# A nanobody interface with a bacterial SGNH hydrolase domain

The target was a bacterial SGNH hydrolase-type esterase domain-containing protein, of which the sequence studied may represent a single domain. Its binding site spanned helices, a strand and neighbouring loops. The binder was a 125-residue nanobody, numbered sequentially rather than by an antibody scheme. All structures and binding outcomes described here were computed, and none was measured.

Target sequence: MNTNPTAMTVLCYGDSNTHGAKPDRSGRFAADERWTGLLQKQLGEGYYVIEEGLGGRTTDLDHYNPGKPSRNGLVYFKACIDSHMPLDIILVMLGTNDLKTTYNRSADDVAEALRQYPRYVANYCEARSTKMPKIVLISPAYMDEHAPAFVSSMPKPGVYDAVSAQKSRELASPIRRVANETGCVFFDAAQVTQTGPDGCHITLESQHTLADKLGELLKEL

Starting nanobody: QVQLVESGGGLVQTGGSLRLSCAASGRTSRIYAMGWFRQAPGKEREFVSSIFTYVDRTFYANSVKGRFTISRDNAKNTVYLQMNSLKAEDTAVYYCAADASLRGEPTDPNSYDYWGQGTQVTVSS

Modelled complex:
């Protein structure tokens, strides 16, 4: 915990690529390897980075899995905001899990679901007379359906497929539009990240590049 | 803060080859993608090819796939477009562009902040 009373607080809200899942599915990147921890190191003691990455997190979709907590990002976001406010910056990187075949979502549907996030924060801040944080909507990494361990090539039925991967390449445009319409900053992580062997989780090198480029952005906000 | 200088255009016969170069200078660490667009007389500017700076990913218009190859040399801050099997319909002014804002649409000219002056490519039959 950064105890500097003037530190800028940065909430990193996301899925497995914020949690730091390894692309070979062997575990989680250590705190000094995953982009959230690298971001804290780059930004230094003037910033306090808060990690809220959860594997499987969707923008607003319920998918009940016995034995696992909810992965509906909007449901927990409300509790998360209430726990961490006041915040100076909120980074939201979601959308990849919405593209699972069972949800049948378009890239436009994902972007419209993300509109709820700045709307909730604005309503929260108005109701409590608190300062509105700057919000960055981050379009996630592209999936690679040609990666050797891409989920659609596994014997397990159809969690992601080639259509999911194509939709991942379509996310940035509508997410940018939503960011512009809601007064958020837009950042395209796909331009600075590559996935590894599973075609879904970003590489160690990409953890570093993503942290570097987000750090540059945050210092300009 | 970024300047782009194209070279390599010229006159070539159908079936021939040309290699375009685009050298970037200034705040090149802030360039996230570079691309090539072209504009023929009386037509709108169209996407040709682009490449991301920090990841190994390339994009091509359908009309040039298999004939054109984009590549980069990060040490020289230079992007190349190798154009093979040239056709009369490839005749255009070719513009280099750079995305410094992470706009996220590599095929959209509105995603690019900096533009070169253009270099003429003419393919004679």
């Amino acid at each position: 915990m950064n105890t500097n009373p003037t530190a800028m607080t940065v909430l990193c809200y996301g899925d497995s690529n914020t949690h730091g899942a390894k692309p070979d599915r062997s575990g989680r990147f250590a705190a000094d390897e995953r982009w959230t921890g690298l971001l804290q190191k780059q930004l230094g003691e003037g910033y306090y980075v808060i990690e809220e990455g959860l594997g499987g997190r969707t923008t607003d979709l319920d998918h009940y899995n016995p034995g696992k907590p909810s992965r509906n990002g909007l449901v927990y976001f409300k509790a998360c905001i209430d726990s961490h406010m006041p915040l100076d910056i909120i980074l939201v990187m979601l959308g990849t899990n919405d593209l699972k075949t069972t949800y049948n979502r378009s890239a436009d549907d994902v972007a419209e679901a993300l509109r709820q996030y700045p709307r909730y924060v604005a309503n929260y801040c108005e109701a409590r007379s608190t300062k509105m944080p700057k919000i960055v909507l981050i379009s996630p990494a592209y999936m690679d359906e040609h990666a050797p361990a891409f989920v659609s090539s596994m014997p397990k039925p159809g969690v992601y497929d080639a259509v999911s991967a194509q939709k991942s390449r379509e996310l940035a445009s509508p997410i940018r539009r939503v960011a512009n319409e809601t007064g958020c900053v837009f950042f395209d992580a796909a331009q600075v990240t590559q996935t590894g062997p599973d075609g879904c989780h970003i590489t160690l090198e990409s953890q570093h590049t993503l942290a570097d480029k987000l750090g540059e952005l945050l210092k300009e906000l | 803060q970024v300047q782009l200088v194209e070279s390599g255009g010229g006159l070539v016969q159908t079936g021939g080859s040309l290699r375009l170069s685009c050298a970037a200078s200034g705040r090149t660490s802030r360039i996230y993608a570079m691309g090539w667009f072209r504009q023929a007389p009386g037509k709108e500017r169209e996407f040709v090819s682009s490449i991301f700076t920090y990841v190994d990913r390339t994009f091509y218009a359908n009309s040039v796939k298999g004939r054109f190859t984009i590549s980069r040399d990060n040490a020289k801050n230079t992007v190349y477009l190798q154009m093979n099997s040239l056709k009369a319909e490839d005749t255009a002014v070719y513009y280099c562009a750079a995305d410094a804002s992470l706009r996220g649409e590599p095929t959209d000219p509105n995603s690019y902040d900096y533009w070169g002056q253009g270099t003429q490519v003419t393919v004679s039959s």

Initially, the binder's CDR1 faced the target helix bearing Lys213, Glu216 and Glu220. CDR2 covered target Tyr142 and the stretch from Gln191 to Gln194, while CDR3 reached Ser173, Arg176, Phe187 and Gln191. Each design was made from, and compared with, the best one so far, termed the working design. All substitutions were in the binder.

## CDR1 and CDR3 along the helices and strand

Carrying Arg30Gln in CDR1 and Arg103Val in CDR3, the modelled complex appeared far less stable than the starting one. Arg30 had formed salt bridges with target Glu216 and Glu220, while Arg103 had lain against target Arg176 and made a backbone hydrogen bond to it. The variant could not be placed reliably. Neutral glutamine cannot form salt bridges and valine has little reach, so either substitution could have been responsible.

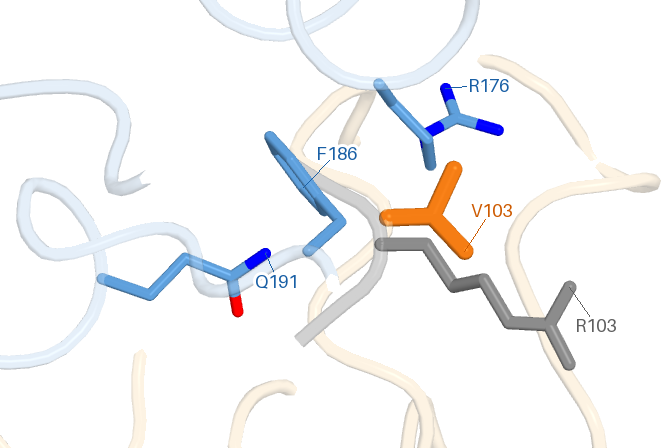
Arg103Val near target Arg176, Phe186 and Gln191, with the old side chain in gray, the new one in orange and target residues in blue. In every panel, a dashed line is a polar contact in that particular model; the description keeps to bonds found in a majority of the models.

With Arg30Lys and Leu102Pro, predicted binding improved relative to the working design. Lys30 kept both salt bridges. In CDR3, Pro102 retained leucine's packing against target Phe187 and Gln191 and added Asp188. Binder Tyr32 also gained contact with Phe187, and binder Val55 with Gln191. Proline may have stiffened the loop in a shape suited to the strand, although its contribution was not separated from lysine's. Both substitutions entered the working design.

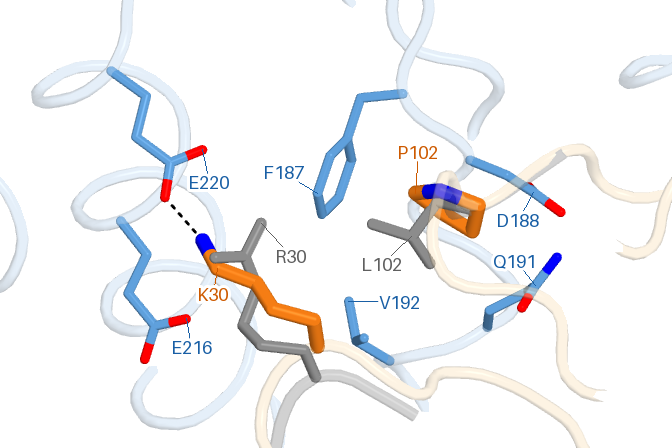
Leu102Pro and Arg30Lys with target Phe187, Asp188, Gln191, Val192, Glu216 and Glu220.

For Arg103Phe, the predicted outcome was a large loss of affinity. Arg103 had rested against target Arg176 despite their like charges, and phenylalanine would have removed that repulsion, yet no dependable binding orientation emerged. Together with the valine-containing design, this suggested that a long, flexible, polar side chain suited the position better than a hydrophobic one.

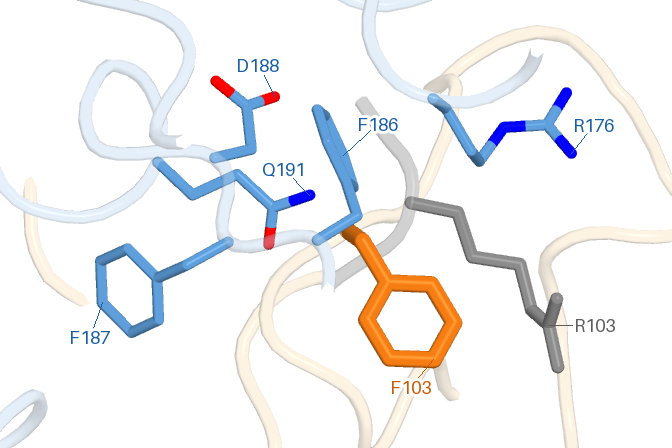
Arg103Phe with target Arg176, Phe186, Phe187, Asp188 and Gln191.

## CDR2 at Lys213 and CDR3 at Arg176

Tyr54Leu in CDR2 with Ser101Thr in CDR3 likely made the nanobody a looser binder than the working design. Tyr54 had packed against target Val192, Thr209 and Lys213 and hydrogen-bonded to Lys213. Leucine, shorter and without a hydroxyl, lost Thr209 and the hydrogen bond. Position 101 merely grazed the target, at Phe186 before and Gln191 afterwards. Binder Arg103 and Gly104 gained backbone hydrogen bonds to Gln191, but Tyr32 lost Phe187. The missing tyrosine contacts offered a plausible, though unisolated, explanation.

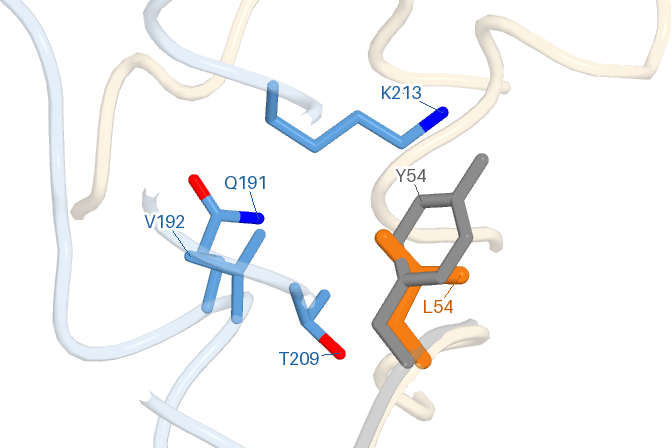
Tyr54Leu with target Gln191, Val192, Thr209 and Lys213.

Carrying Glu105Asp in CDR3, the modelled complex appeared more stable than that of the working design. Glu105 had packed and hydrogen-bonded with target Ser173 and formed a salt bridge with Arg176, whereas the shorter aspartate only brushed Ala172 and Ser173. However, binder Asp108 now paired with Arg176, and the close approach of like charges between binder Arg103 and Arg176 disappeared. The benefit therefore probably came from rearranged charges around the target arginine. Asp105 was carried forward.

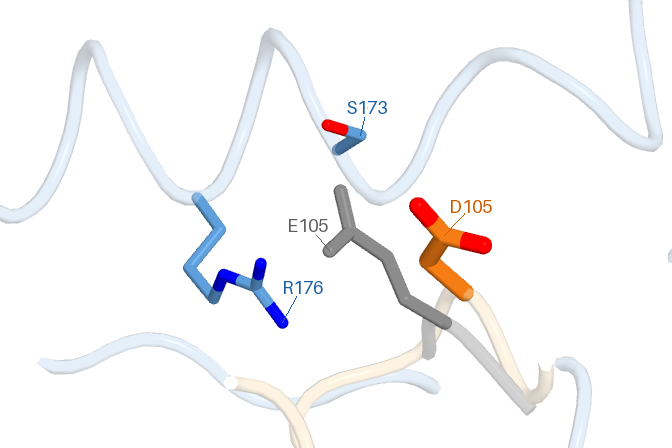
Glu105Asp with target Ser173 and Arg176.

## The surface around Gln191 and Val192

With Tyr32Gln in CDR1 and Ser111Gly in CDR3, predicted binding deteriorated sharply. Tyr32 had spanned target Phe187, Gln191, Val192 and Lys213, and Ser111 had hydrogen-bonded to target Arg176. The variant's position on the target remained uncertain. Loss of the broad aromatic face, of the serine hydroxyl, or of both could have accounted for this.

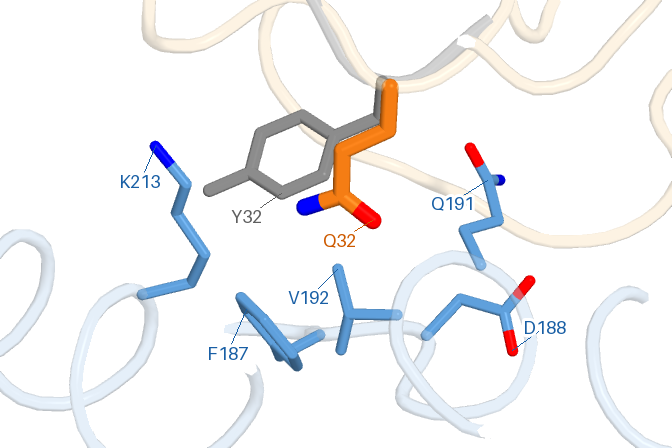
Tyr32Gln, laid onto the earlier design's pose, with target Phe187, Asp188, Gln191, Val192 and Lys213.

For Tyr54Glu with Ser111Asp, the prediction was a large loss of affinity. These acids replaced residues that had hydrogen-bonded to target Lys213 and Arg176, respectively, and might have formed salt bridges there, but no credible complex was obtained. Like leucine, glutamate lacked the ring that had covered target Val192 and Thr209. That may have mattered more than complementary charge, although Asp111 could also have contributed.

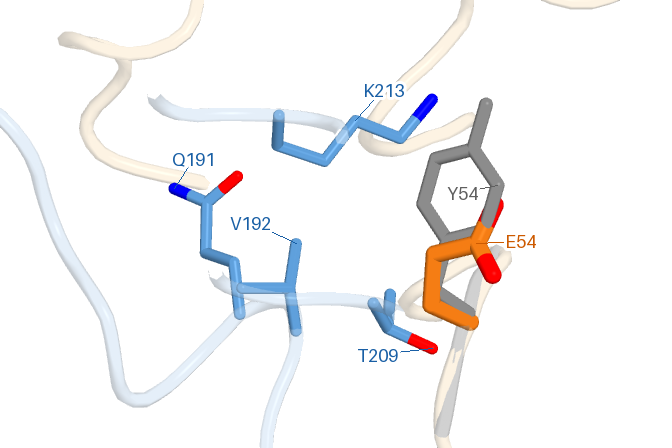
Tyr54Glu with target Gln191, Val192, Thr209 and Lys213.

Tyr32Trp with Pro106Gly in CDR3 likely made the nanobody a much looser binder. Tyr32 had fitted between the target's Phe187 and Lys213, whereas Pro106 had only skimmed target Tyr142. The variant had no well-defined placement. Tryptophan may have been too bulky, or glycine may have loosened the loop. Considered with the glutamine design, the result was consistent with a need for tyrosine's size and shape, without establishing it.

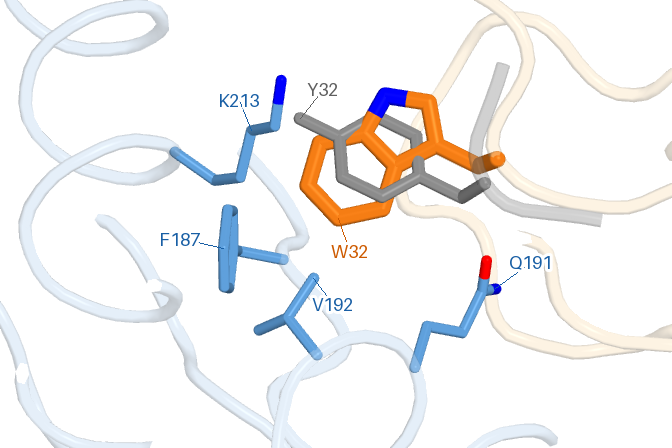
Tyr32Trp with target Phe187, Gln191, Val192 and Lys213.

Carrying Phe52Met in CDR2 and Pro102Phe, the modelled complex appeared far less stable. Phe52 had rested on target Gln191. Pro102 had packed against target Phe187, Asp188 and Gln191 and, in this working design, shared a backbone-to-backbone hydrogen bond with Asp188. No trustworthy arrangement was found for the variant. A bulky ring at 102 could have obstructed that close approach, while flexible methionine may have supported Gln191 less well.

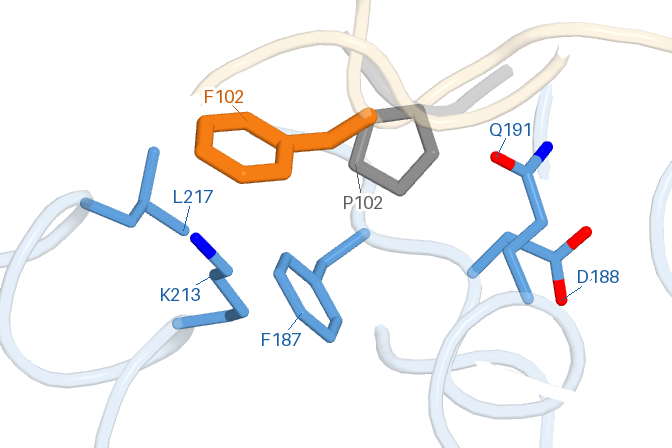
Pro102Phe with target Phe187, Asp188, Gln191, Lys213 and Leu217.

## Polar and charged residues across the loops

With Asp56Glu in CDR2 and Ser101Lys, predicted binding deteriorated. Either acid at 56 made only glancing contact with target Gln194, and position 101 exchanged a marginal contact with target Phe187 for one with Phe186. These contacts did not explain the decline.

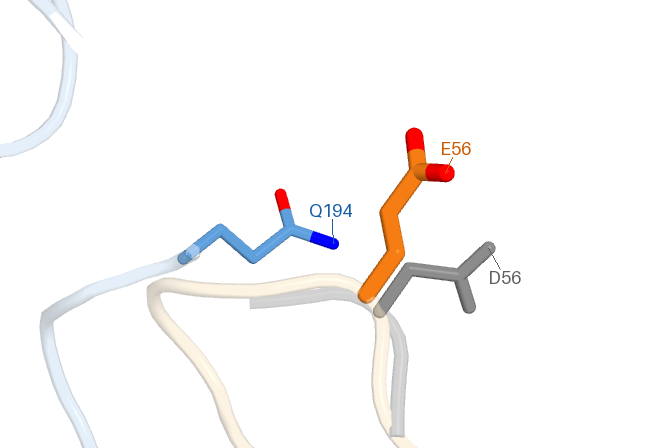
Asp56Glu with target Gln194.

For Asp99Ser in CDR3, the predicted outcome was a large loss of affinity. Asp99 had hydrogen-bonded to target Gln191, whereas serine made no consistent contact and the nanobody bound in a different orientation. Because this substitution stood alone, it suggested that the carboxylate helped to position the binder in a way that a shorter, neutral side chain could not.

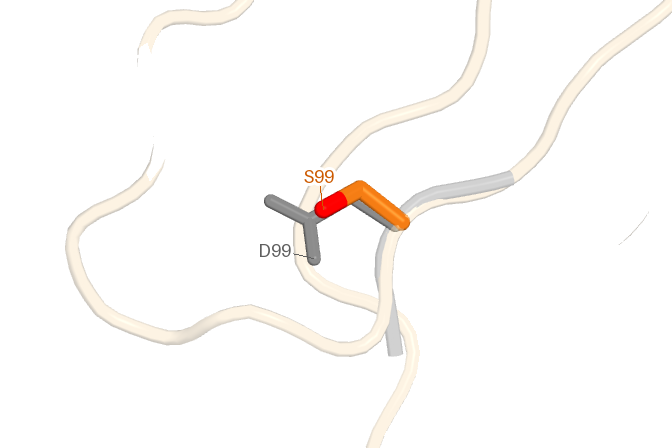
Asp99Ser, with the old binder laid onto the new pose and no target residue close enough to be drawn.

Asp108Glu with Ser111Glu, both in CDR3, likely made the nanobody a much looser binder. Glu111 replaced serine's hydrogen bond to target Arg176 with a salt bridge, but Glu108 lost aspartate's bridge and had no lasting target contact. Binder Tyr32 also lost Phe187, and both Asp99 and Pro102 lost Gln191. The longer side chains may have displaced the loop, preserving a charge pair at the expense of central contacts.

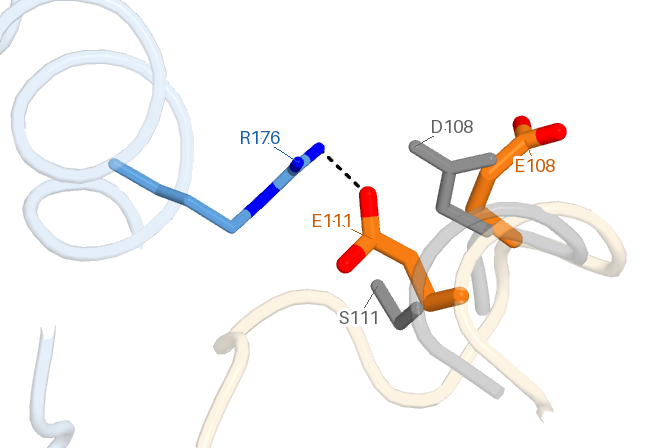
Ser111Glu and Asp108Glu with target Arg176.

Carrying Arg27Leu in CDR1, the modelled complex appeared far less stable. Arg27 had formed a salt bridge with target Glu220, while leucine found no persistent partner. Binder Phe59 gained packing on target Tyr142, but Val55 lost Gln191 and Pro102 lost both Asp188 and Gln191. The peripheral charge pair thus seemed to help seat the centre of the interface.

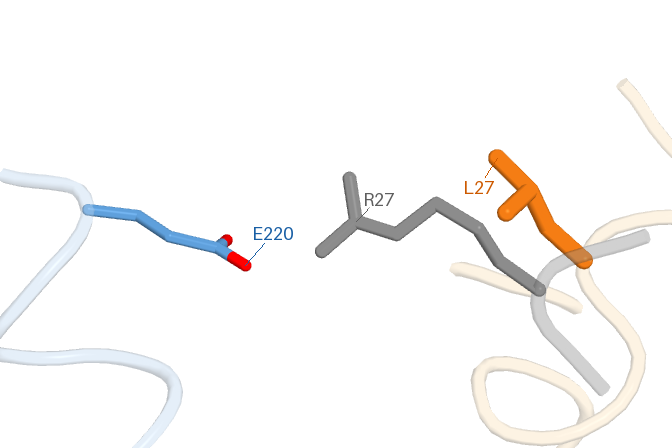
Arg27Leu with target Glu220.

With Arg57Ala in CDR2, predicted binding deteriorated markedly. Arg57 had lain against target Tyr142 and hydrogen-bonded to the backbone of Ala190 and Thr193. Alanine's methyl group could supply neither the reach nor the hydrogen bonds, which probably explained why the variant could not be positioned with confidence.

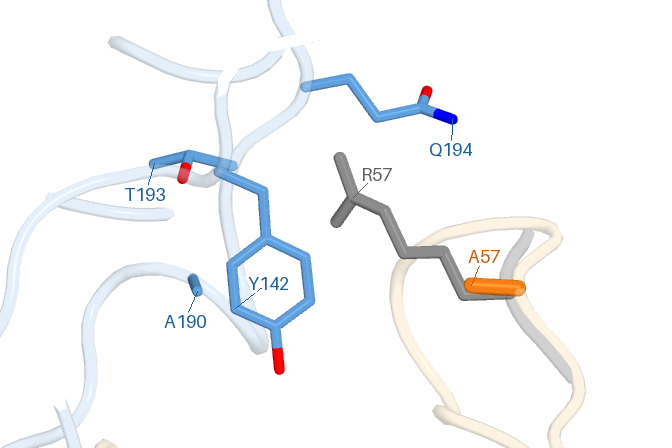
Arg57Ala, laid onto the earlier design's pose, with target Tyr142, Ala190, Thr193 and Gln194.

## The interface as a whole

The best design combined Arg30Lys, Leu102Pro and Glu105Asp. It was predicted to bind far better than the starting nanobody, although its modelled interface carried only moderate confidence.

Final nanobody: QVQLVESGGGLVQTGGSLRLSCAASGRTSKIYAMGWFRQAPGKEREFVSSIFTYVDRTFYANSVKGRFTISRDNAKNTVYLQMNSLKAEDTAVYYCAADASPRGDPTDPNSYDYWGQGTQVTVSS

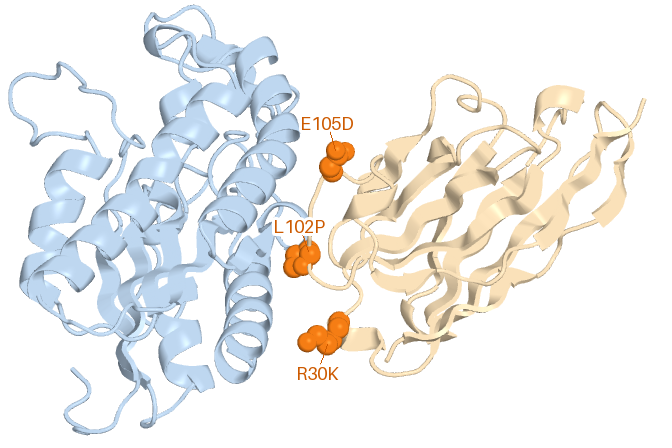
The final complex, with the target in pale blue, the binder in pale orange and side chains differing from the start as orange spheres.

At the centre, the predictions favored close packing over target Phe187, Gln191, Val192 and Lys213, supplied by binder Tyr32, Phe52, Tyr54, Val55 and a compact Pro102, with Asp99 hydrogen-bonding to Gln191. Around it, they favored positive side chains at binder positions 27 and 30 facing target Glu220, and Arg57 reaching the target backbone beside Tyr142. Near target Arg176, the preferred binder arrangement comprised Arg103, short acids at 105 and 108, and a small hydroxyl at 111.

The evidence was most direct for binder Arg27, Arg57, Asp99, Arg103 and Asp105, each examined through a single substitution; the other preferences were less certain. The predictions argued against hydrophobic replacements at 27 or 103, shortening 57 or 99, exchanging the central aromatics, and adding bulk at 102 or longer acids near Arg176 at the cost of the central fit.